Student: The target is a uracil-DNA glycosylase-like domain-containing protein from Bradyrhizobium, and the binder is a nanobody. How does the starting design sit on it?

Target sequence: MDKAKALLELVAKRRRETHTQYHHFHSFDGGIWDFDYVVPWTKSACNLNARLMIIGQDWASEEFLRSPKNNKPDRIAARKATGQDEKLRTNRRLKELLEKHFSLSFSETYATDVFVFIKPGDMGTNIPKPDMLYCACKYTFPQIDQVQPVMAICLGAATFNSLREALKYPAMPFKEACEPSPHTVYSRTRTEIFGVPHTGFRGESNAGGMENVDRIWARLAEHFSNKHSSTPSTLVQPPPDHPCG

Starting nanobody: QVQLVESGGGLVQAGGSLRLACIASGRSISFYSMAWFRQAPGKEREFVAAIRGYDDSLYYGESVKGRFTISRDNAKNTVYLQMNRLKPEDTAVYFCAAAILFDSVSSLEKQVDFWGQGTQVTVSS

Predicted structure:
Amino acid sequence: MDKAKALLELVAKRRRETHTQYHHFHSFDGGIWDFDYVVPWTKSACNLNARLMIIGQDWASEEFLRSPKNNKPDRIAARKATGQDEKLRTNRRLKELLEKHFSLSFSETYATDVFVFIKPGDMGTNIPKPDMLYCACKYTFPQIDQVQPVMAICLGAATFNSLREALKYPAMPFKEACEPSPHTVYSRTRTEIFGVPHTGFRGESNAGGMENVDRIWARLAEHFSNKHSSTPSTLVQPPPDHPCG
Amino acid sequence: QVQLVESGGGLVQAGGSLRLACIASGRSISFYSMAWFRQAPGKEREFVAAIRGYDDSLYYGESVKGRFTISRDNAKNTVYLQMNRLKPEDTAVYFCAAAILFDSVSSLEKQVDFWGQGTQVTVSS
């Protein structure tokens, strides 16, 4: 099995990026966040045989990583140990939803982010579409190729639509993206791609609150369970030969 | 936004060489597919060469294969077109182009998001 080697080759590709548009994990703050994963988040969720992949937008912003309140010794130590920040609501809520609806711990998944650099500004700073598409094509889909999950859940609309556009589908209203219907499929691995509201405060408010987010997750988990226990459909229409143009 | 400025055009004798440069500002060209197009007087704009953003795949128009080479230097935010063994029919305004995505060479012109202003290349016989 060459999955781990192939994923380390993607890490090497990330380390060789030469653009100056964004900070890089391997050089920011002396490389303290440069782990042997495409993004730091994967350190706590690196099951190479996971049937469920979790895909976030990005790991951290420059302002977040430089703010004194986010860089107290215990917080840095925890972040280095796990690749996560335990004080972020998004991480805690995600683990709750996974356990409640999928009966999976975070470590039983493979988690990554589309954007593999450190963005300027704060955690809410938008990432331009071309930069998201570049990362999806160069890093996200190659990770899906190796893990071959049955389902990938994208946290938020920007994440979901970056994968969808990279597969040459038109963008989709986010309500539709959350429905358990096979309208976005990566045919190379037969991975079904869905969106959920981002598990931050604004994401859940925009989606009609925590109860509605729970219903979205419950429907996806039911679909996952049915697909897990049944023979895959042979009627799935293949997408283009390459995920990105 | 991306601004593209071409340079390196001029007059050259048939059989000669020129190197065009396209300097980008505003954003890194690393995230884009980059291309050259040309337009001779009274003719439709023609695809010349492209380098795809995420994998560096190279594409050339049939009339320039083997004579022209596209390359880029991400550190300088610059795309180059090396033009060798120039012919009078290569006379045109050459445009640098950037596209977020492209599906195929035949659809690329319609997918271009940003155009340069062009640089004149004239090949005398």

Tutor: The prediction finds no reliable placement for it. Every structure and binding verdict here is computed from a modeled interface, and none is measured. Numbering runs sequentially along each chain, rather than by an antibody scheme.

Student: The first step is R52→N in the binder's CDR2, with no dependable contacts to go on. What happens?

Tutor: It scores below the starting design. The binder still has no settled position, so contacts cannot say why. R52 stays.

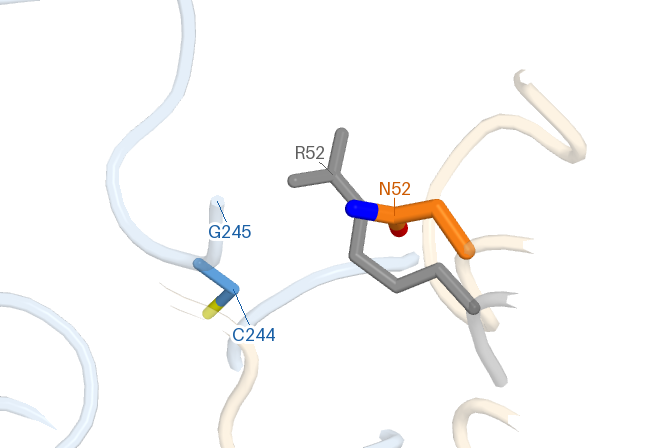
R52→N near target C244 and G245, with the old side chain in gray, the new one in orange and target residues in blue. Throughout, dashed lines are the polar contacts of just the one model drawn; the discussion ignores those that don't recur across predictions.

Student: What about S30→R in CDR1, where the serine has no known partner either?

Tutor: The predicted effect is negative. The placement remains uncertain and offers no explanation, and S30 is kept.

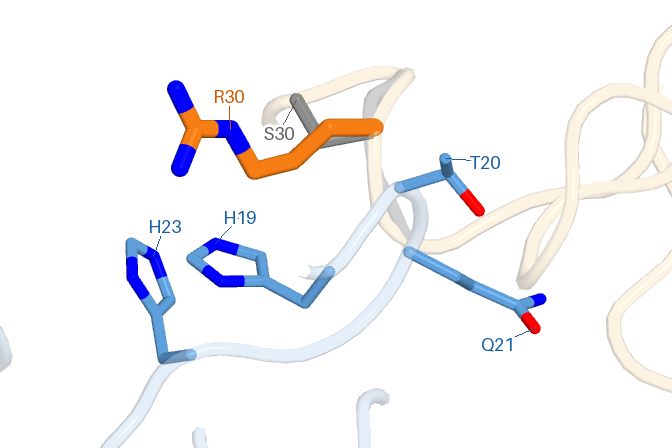
S30→R with target H19, T20, Q21 and H23, the old binder laid onto the new pose.

Student: And F102→R in CDR3? That phenylalanine's contacts are also unknown.

Tutor: This is expected to help, and it becomes the best design so far. The binder now takes a definite position, though R102 only grazes target K168 and G245. Such light contact does not explain the gain.

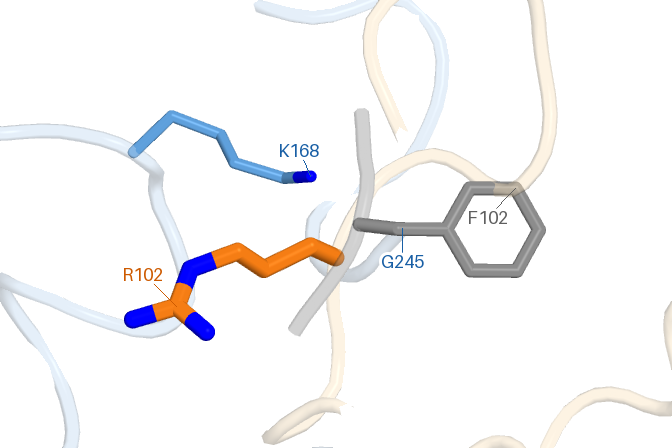
F102→R with target K168 and G245.

Student: In that design, CDR3's L101 rests against target Y134. What does L101→P do?

Tutor: It scores far below the best design so far, and the placement becomes unreliable. Proline is shorter and restricts the backbone, which this version of the loop may not accommodate. L101 stays.

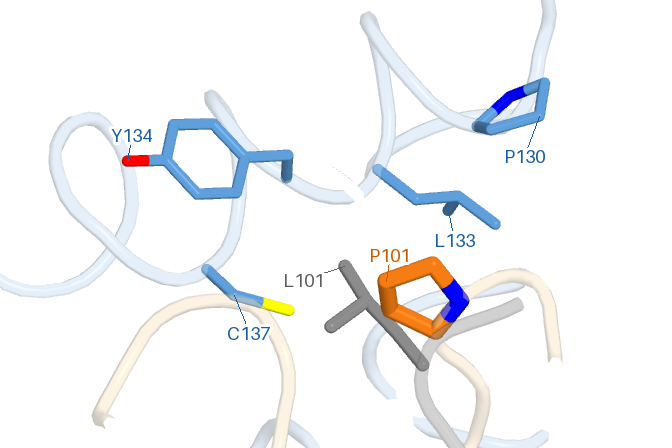
L101→P with target P130, L133, Y134 and C137, the variant laid onto the earlier design's pose.

Student: CDR2's Y54 lies against target Y134, C137 and C244, and hydrogen-bonds to the backbone of C244. How does Y54→N fare?

Tutor: It is expected to be a much weaker binder, with no clear docking position. Asparagine can form hydrogen bonds, but probably cannot cover the surface that the ring does. The change is dropped.

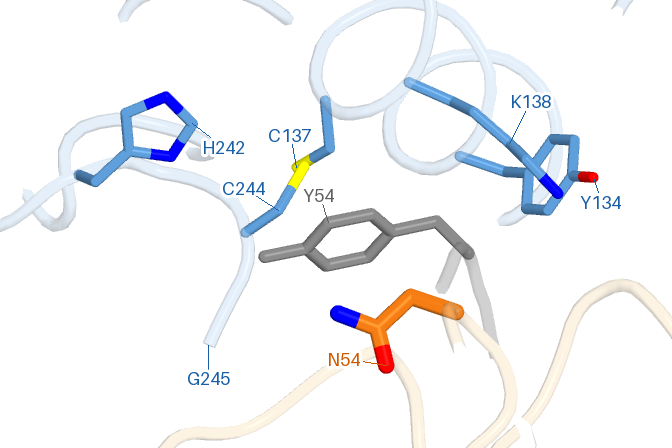
Y54→N with target Y134, C137, K138, H242, C244 and G245.

Student: Next comes F31→Q + D103→M. In CDR1, F31 nestles among target H19, Q21, Y22, F117, D131 and Y134. In CDR3, D103 forms a salt bridge with target K168 and a backbone-to-backbone hydrogen bond with G245.

Tutor: The predicted effect is strongly negative, and the binder loses its defined position. Removing a ring from such an aromatic patch is a plausible cause, but the salt bridge goes too, so neither change can be blamed alone. Both are discarded.

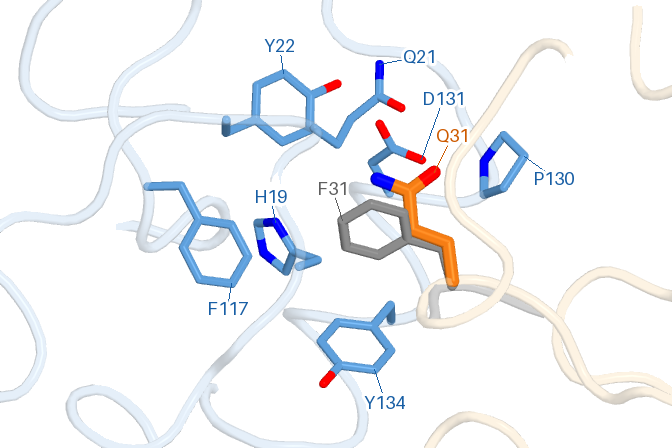
The F31→Q change with target H19, Q21, Y22, F117, P130, D131 and Y134, the variant laid onto the earlier design's pose.

Student: What if Y54, still against target Y134, C137 and C244, changes by Y54→W?

Tutor: It scores about level with the best design so far, so tyrosine stays. W54 keeps those neighbors and adds target K138 and H242, but lacks the hydrogen bond to C244. The broader contact may offset that loss.

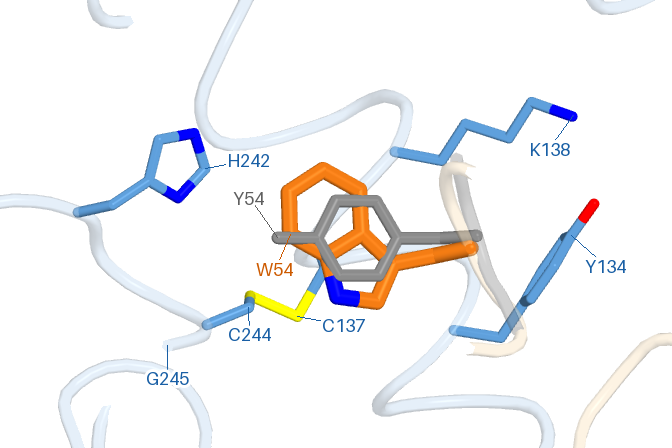
Y54→W with target Y134, C137, K138, H242, C244 and G245.

Student: CDR1's R27 leans on target P128 and makes a salt bridge with D131. What about R27→V?

Tutor: That is expected to hurt badly, and no trustworthy pose remains. Valine has neither the reach nor the positive charge to pair with D131, which is the likely problem. R27 stays.

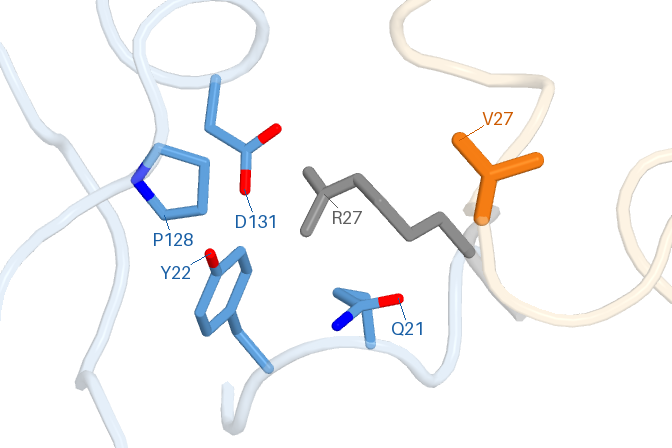
R27→V with target Q21, Y22, P128 and D131, the variant laid onto the earlier design's pose.

Student: And R27→F, putting a ring in place of the arginine that meets P128 and D131?

Tutor: It scores below the best design so far, though by less than valine, and is set aside. The placement is again uncertain. A larger side chain might preserve some packing, but this one cannot supply the salt bridge.

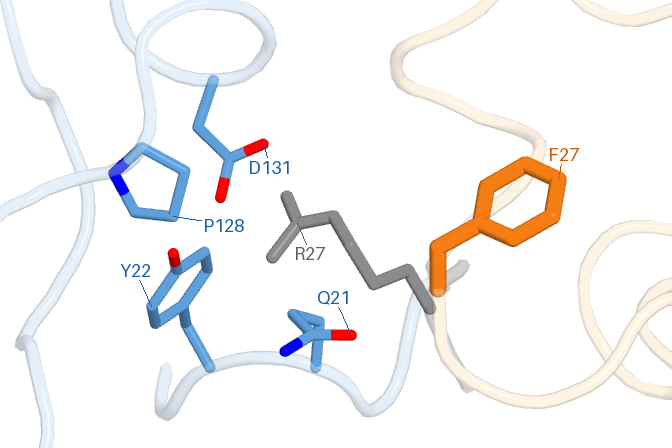
R27→F with target Q21, Y22, P128 and D131, the variant laid onto the earlier design's pose.

Student: Does R27→T, a polar option beside the same target residues, behave differently?

Tutor: Its predicted effect is strongly negative, with the pose unresolved, so arginine remains. A short hydroxyl-bearing side chain seems no substitute. Together, these replacements suggest that the site favors both length and positive charge.

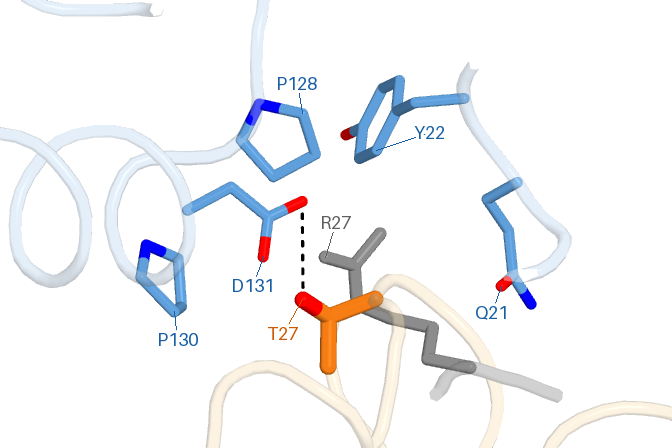
R27→T with target Q21, Y22, P128, P130 and D131.

Student: D103→L replaces the aspartate that pairs with target K168 and bonds to G245 through its backbone. What is the result?

Tutor: It is expected to be a stronger binder and becomes the best design so far. The pose shifts, and L103 lies against target C137, F141, A166 and L167, with a backbone-to-backbone hydrogen bond to A166. Binder V105 gains contact with target P243, while F31 loses target F117 and Y54 loses C244. Covering a nonpolar patch may outweigh the salt bridge, though the shift could contribute too.

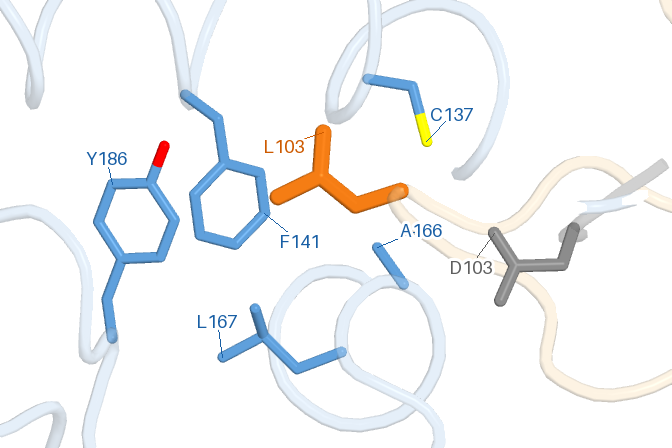
D103→L with target C137, F141, A166, L167 and Y186, the old binder laid onto the new pose.

Student: Now S30 only brushes target H19 and Y134, and Y54 sits against C137 and K138. How about S30→I + Y54→W?

Tutor: The pair scores above the best design so far and is carried forward. I30 presses against H19 and Y134, and W54 spreads over Y134, C137, K138, H242 and C244. The pose moves again: binder F31 gains target P130, while I100 loses L133, L101 loses Y134 and L103 loses C137. The larger nonpolar side chains may fit the surface more fully. Tryptophan alone made little difference earlier, but that was in another design, so the credit cannot be divided.

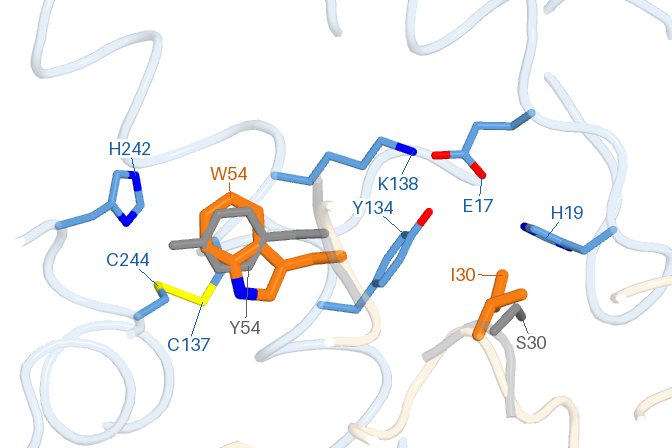
S30→I + Y54→W with target E17, H19, Y134, C137, K138, H242 and C244.

Student: With W54 spanning target Y134, C137, K138, H242 and C244, what does W54→N do?

Tutor: It is expected to hurt greatly, and the binder no longer docks convincingly. Asparagine has now fared poorly against both tyrosine and tryptophan, which points to a need for a broad ring here. W54 stays.

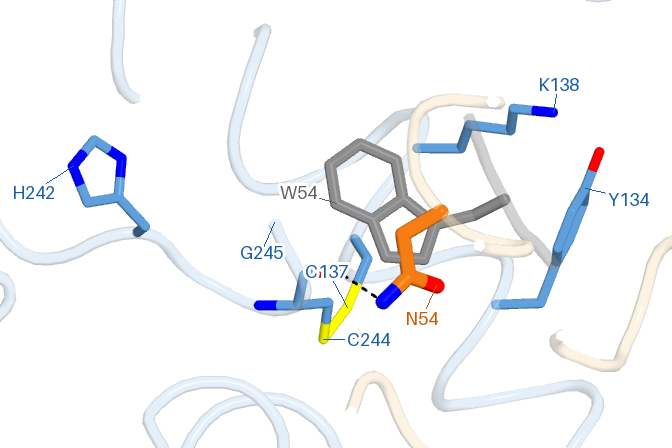
W54→N with target Y134, C137, K138, H242, C244 and G245.

Student: CDR1's Y32 rests on target P130. What about Y32→H?

Tutor: That scores far below the best design so far and leaves the placement in doubt. Aromatic rings often stack well on proline, and the smaller, more polar histidine may do so less well. Y32 is retained.

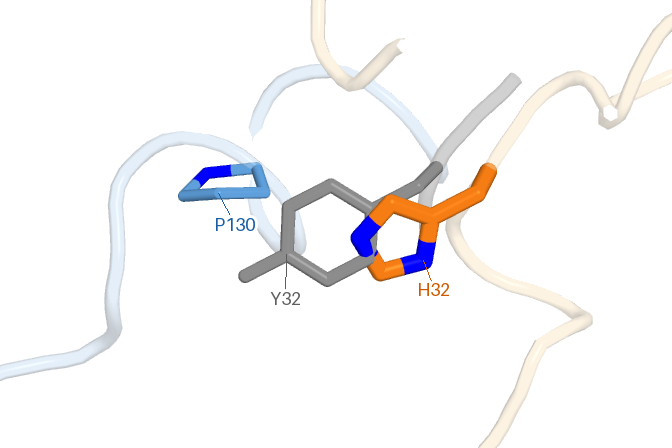
Y32→H with target P130.

Student: In the current design, L103 has no consistent contact with the target. What happens with L103→D, restoring the original residue?

Tutor: The predicted effect is about neutral, so leucine stays. D103 merely grazes target K168. Neither side chain engages much here, which suggests that leucine's earlier advantage depends on the pose.

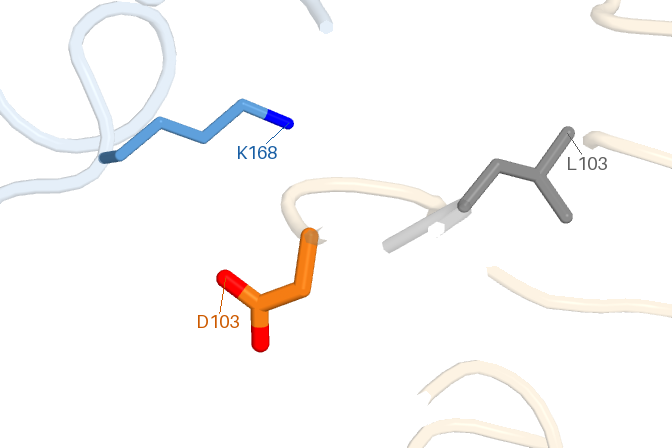
L103→D with target K168, the old binder laid onto the new pose.

Student: L101 now contacts target L133. How does L101→P fare in this design?

Tutor: It is expected to be a much stronger binder, and it is kept. P101 fits against target P130, L133 and Y134. As the pose shifts, binder I100 gains target K129 and L133, and R102 gains A166. Binder S28 loses a backbone hydrogen bond to target Q21, I30 loses Y134 and W54 loses C244.

The same change scored far lower before I30, W54 and L103 were present. With them, proline may hold CDR3 in a shape that suits the target's helix, though which of them allows this is unknown.

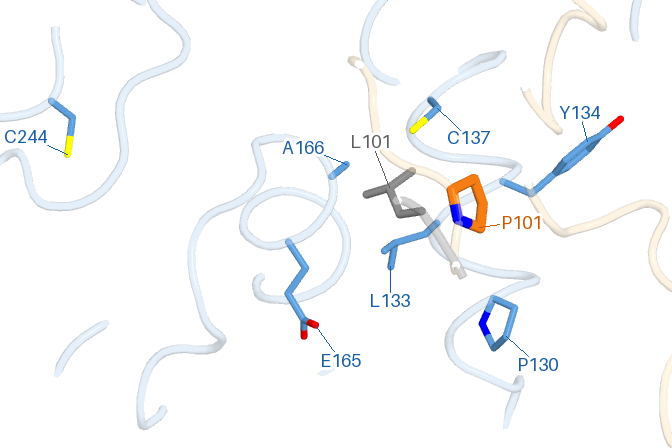
L101→P with target P130, L133, Y134, C137, E165, A166 and C244.

Student: Which design comes out best overall?

Tutor: That last one, carrying S30→I + Y54→W + L101→P + F102→R + D103→L. It scores far above the start, and its interface is predicted with confidence.

Final nanobody: QVQLVESGGGLVQAGGSLRLACIASGRSIIFYSMAWFRQAPGKEREFVAAIRGWDDSLYYGESVKGRFTISRDNAKNTVYLQMNRLKPEDTAVYFCAAAIPRLSVSSLEKQVDFWGQGTQVTVSS

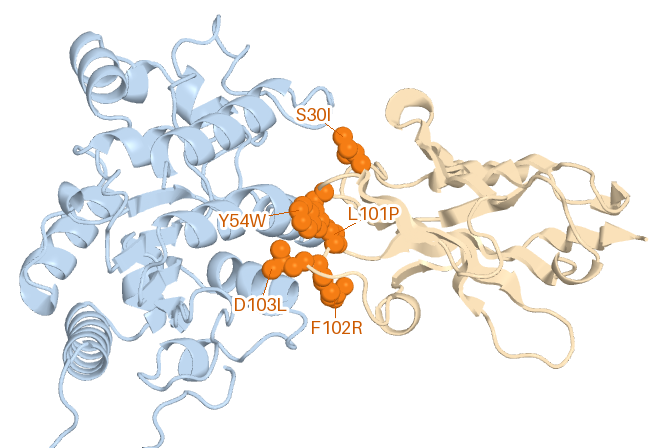
The whole final complex, with the target in pale blue, the binder in pale orange and side chains that differ from the start as orange spheres.

Student: So what does this target want from a binder?

Tutor: The predictions favor aromatic and nonpolar cover over the target's helical surface from K129 to F141, with a charge pair at its edge. In CDR1, a long, positive R27 reaches target D131. F31 lies among target H19, Q21, Y22, P130, D131 and Y134, with Y32 on P130 and I30 on H19, although F31 and I30 are never isolated in a favorable design comparison. In CDR2, position 54 favors a large ring against target Y134, C137 and K138.

In CDR3, I100 and P101 share target P130 and L133, and L103 meets C137 and F141 while its backbone bonds to A166. Arginine is favored over phenylalanine at 102, beside target A166 and K168. Binder S106 hydrogen-bonds to K168, and Q111 lies against it.

The predictions argue against short or uncharged replacements at 27, histidine at 32 and asparagine at 54. They favor proline at 101 and leucine at 103 only in certain settings, so those choices are best judged again whenever the surrounding residues or the pose change.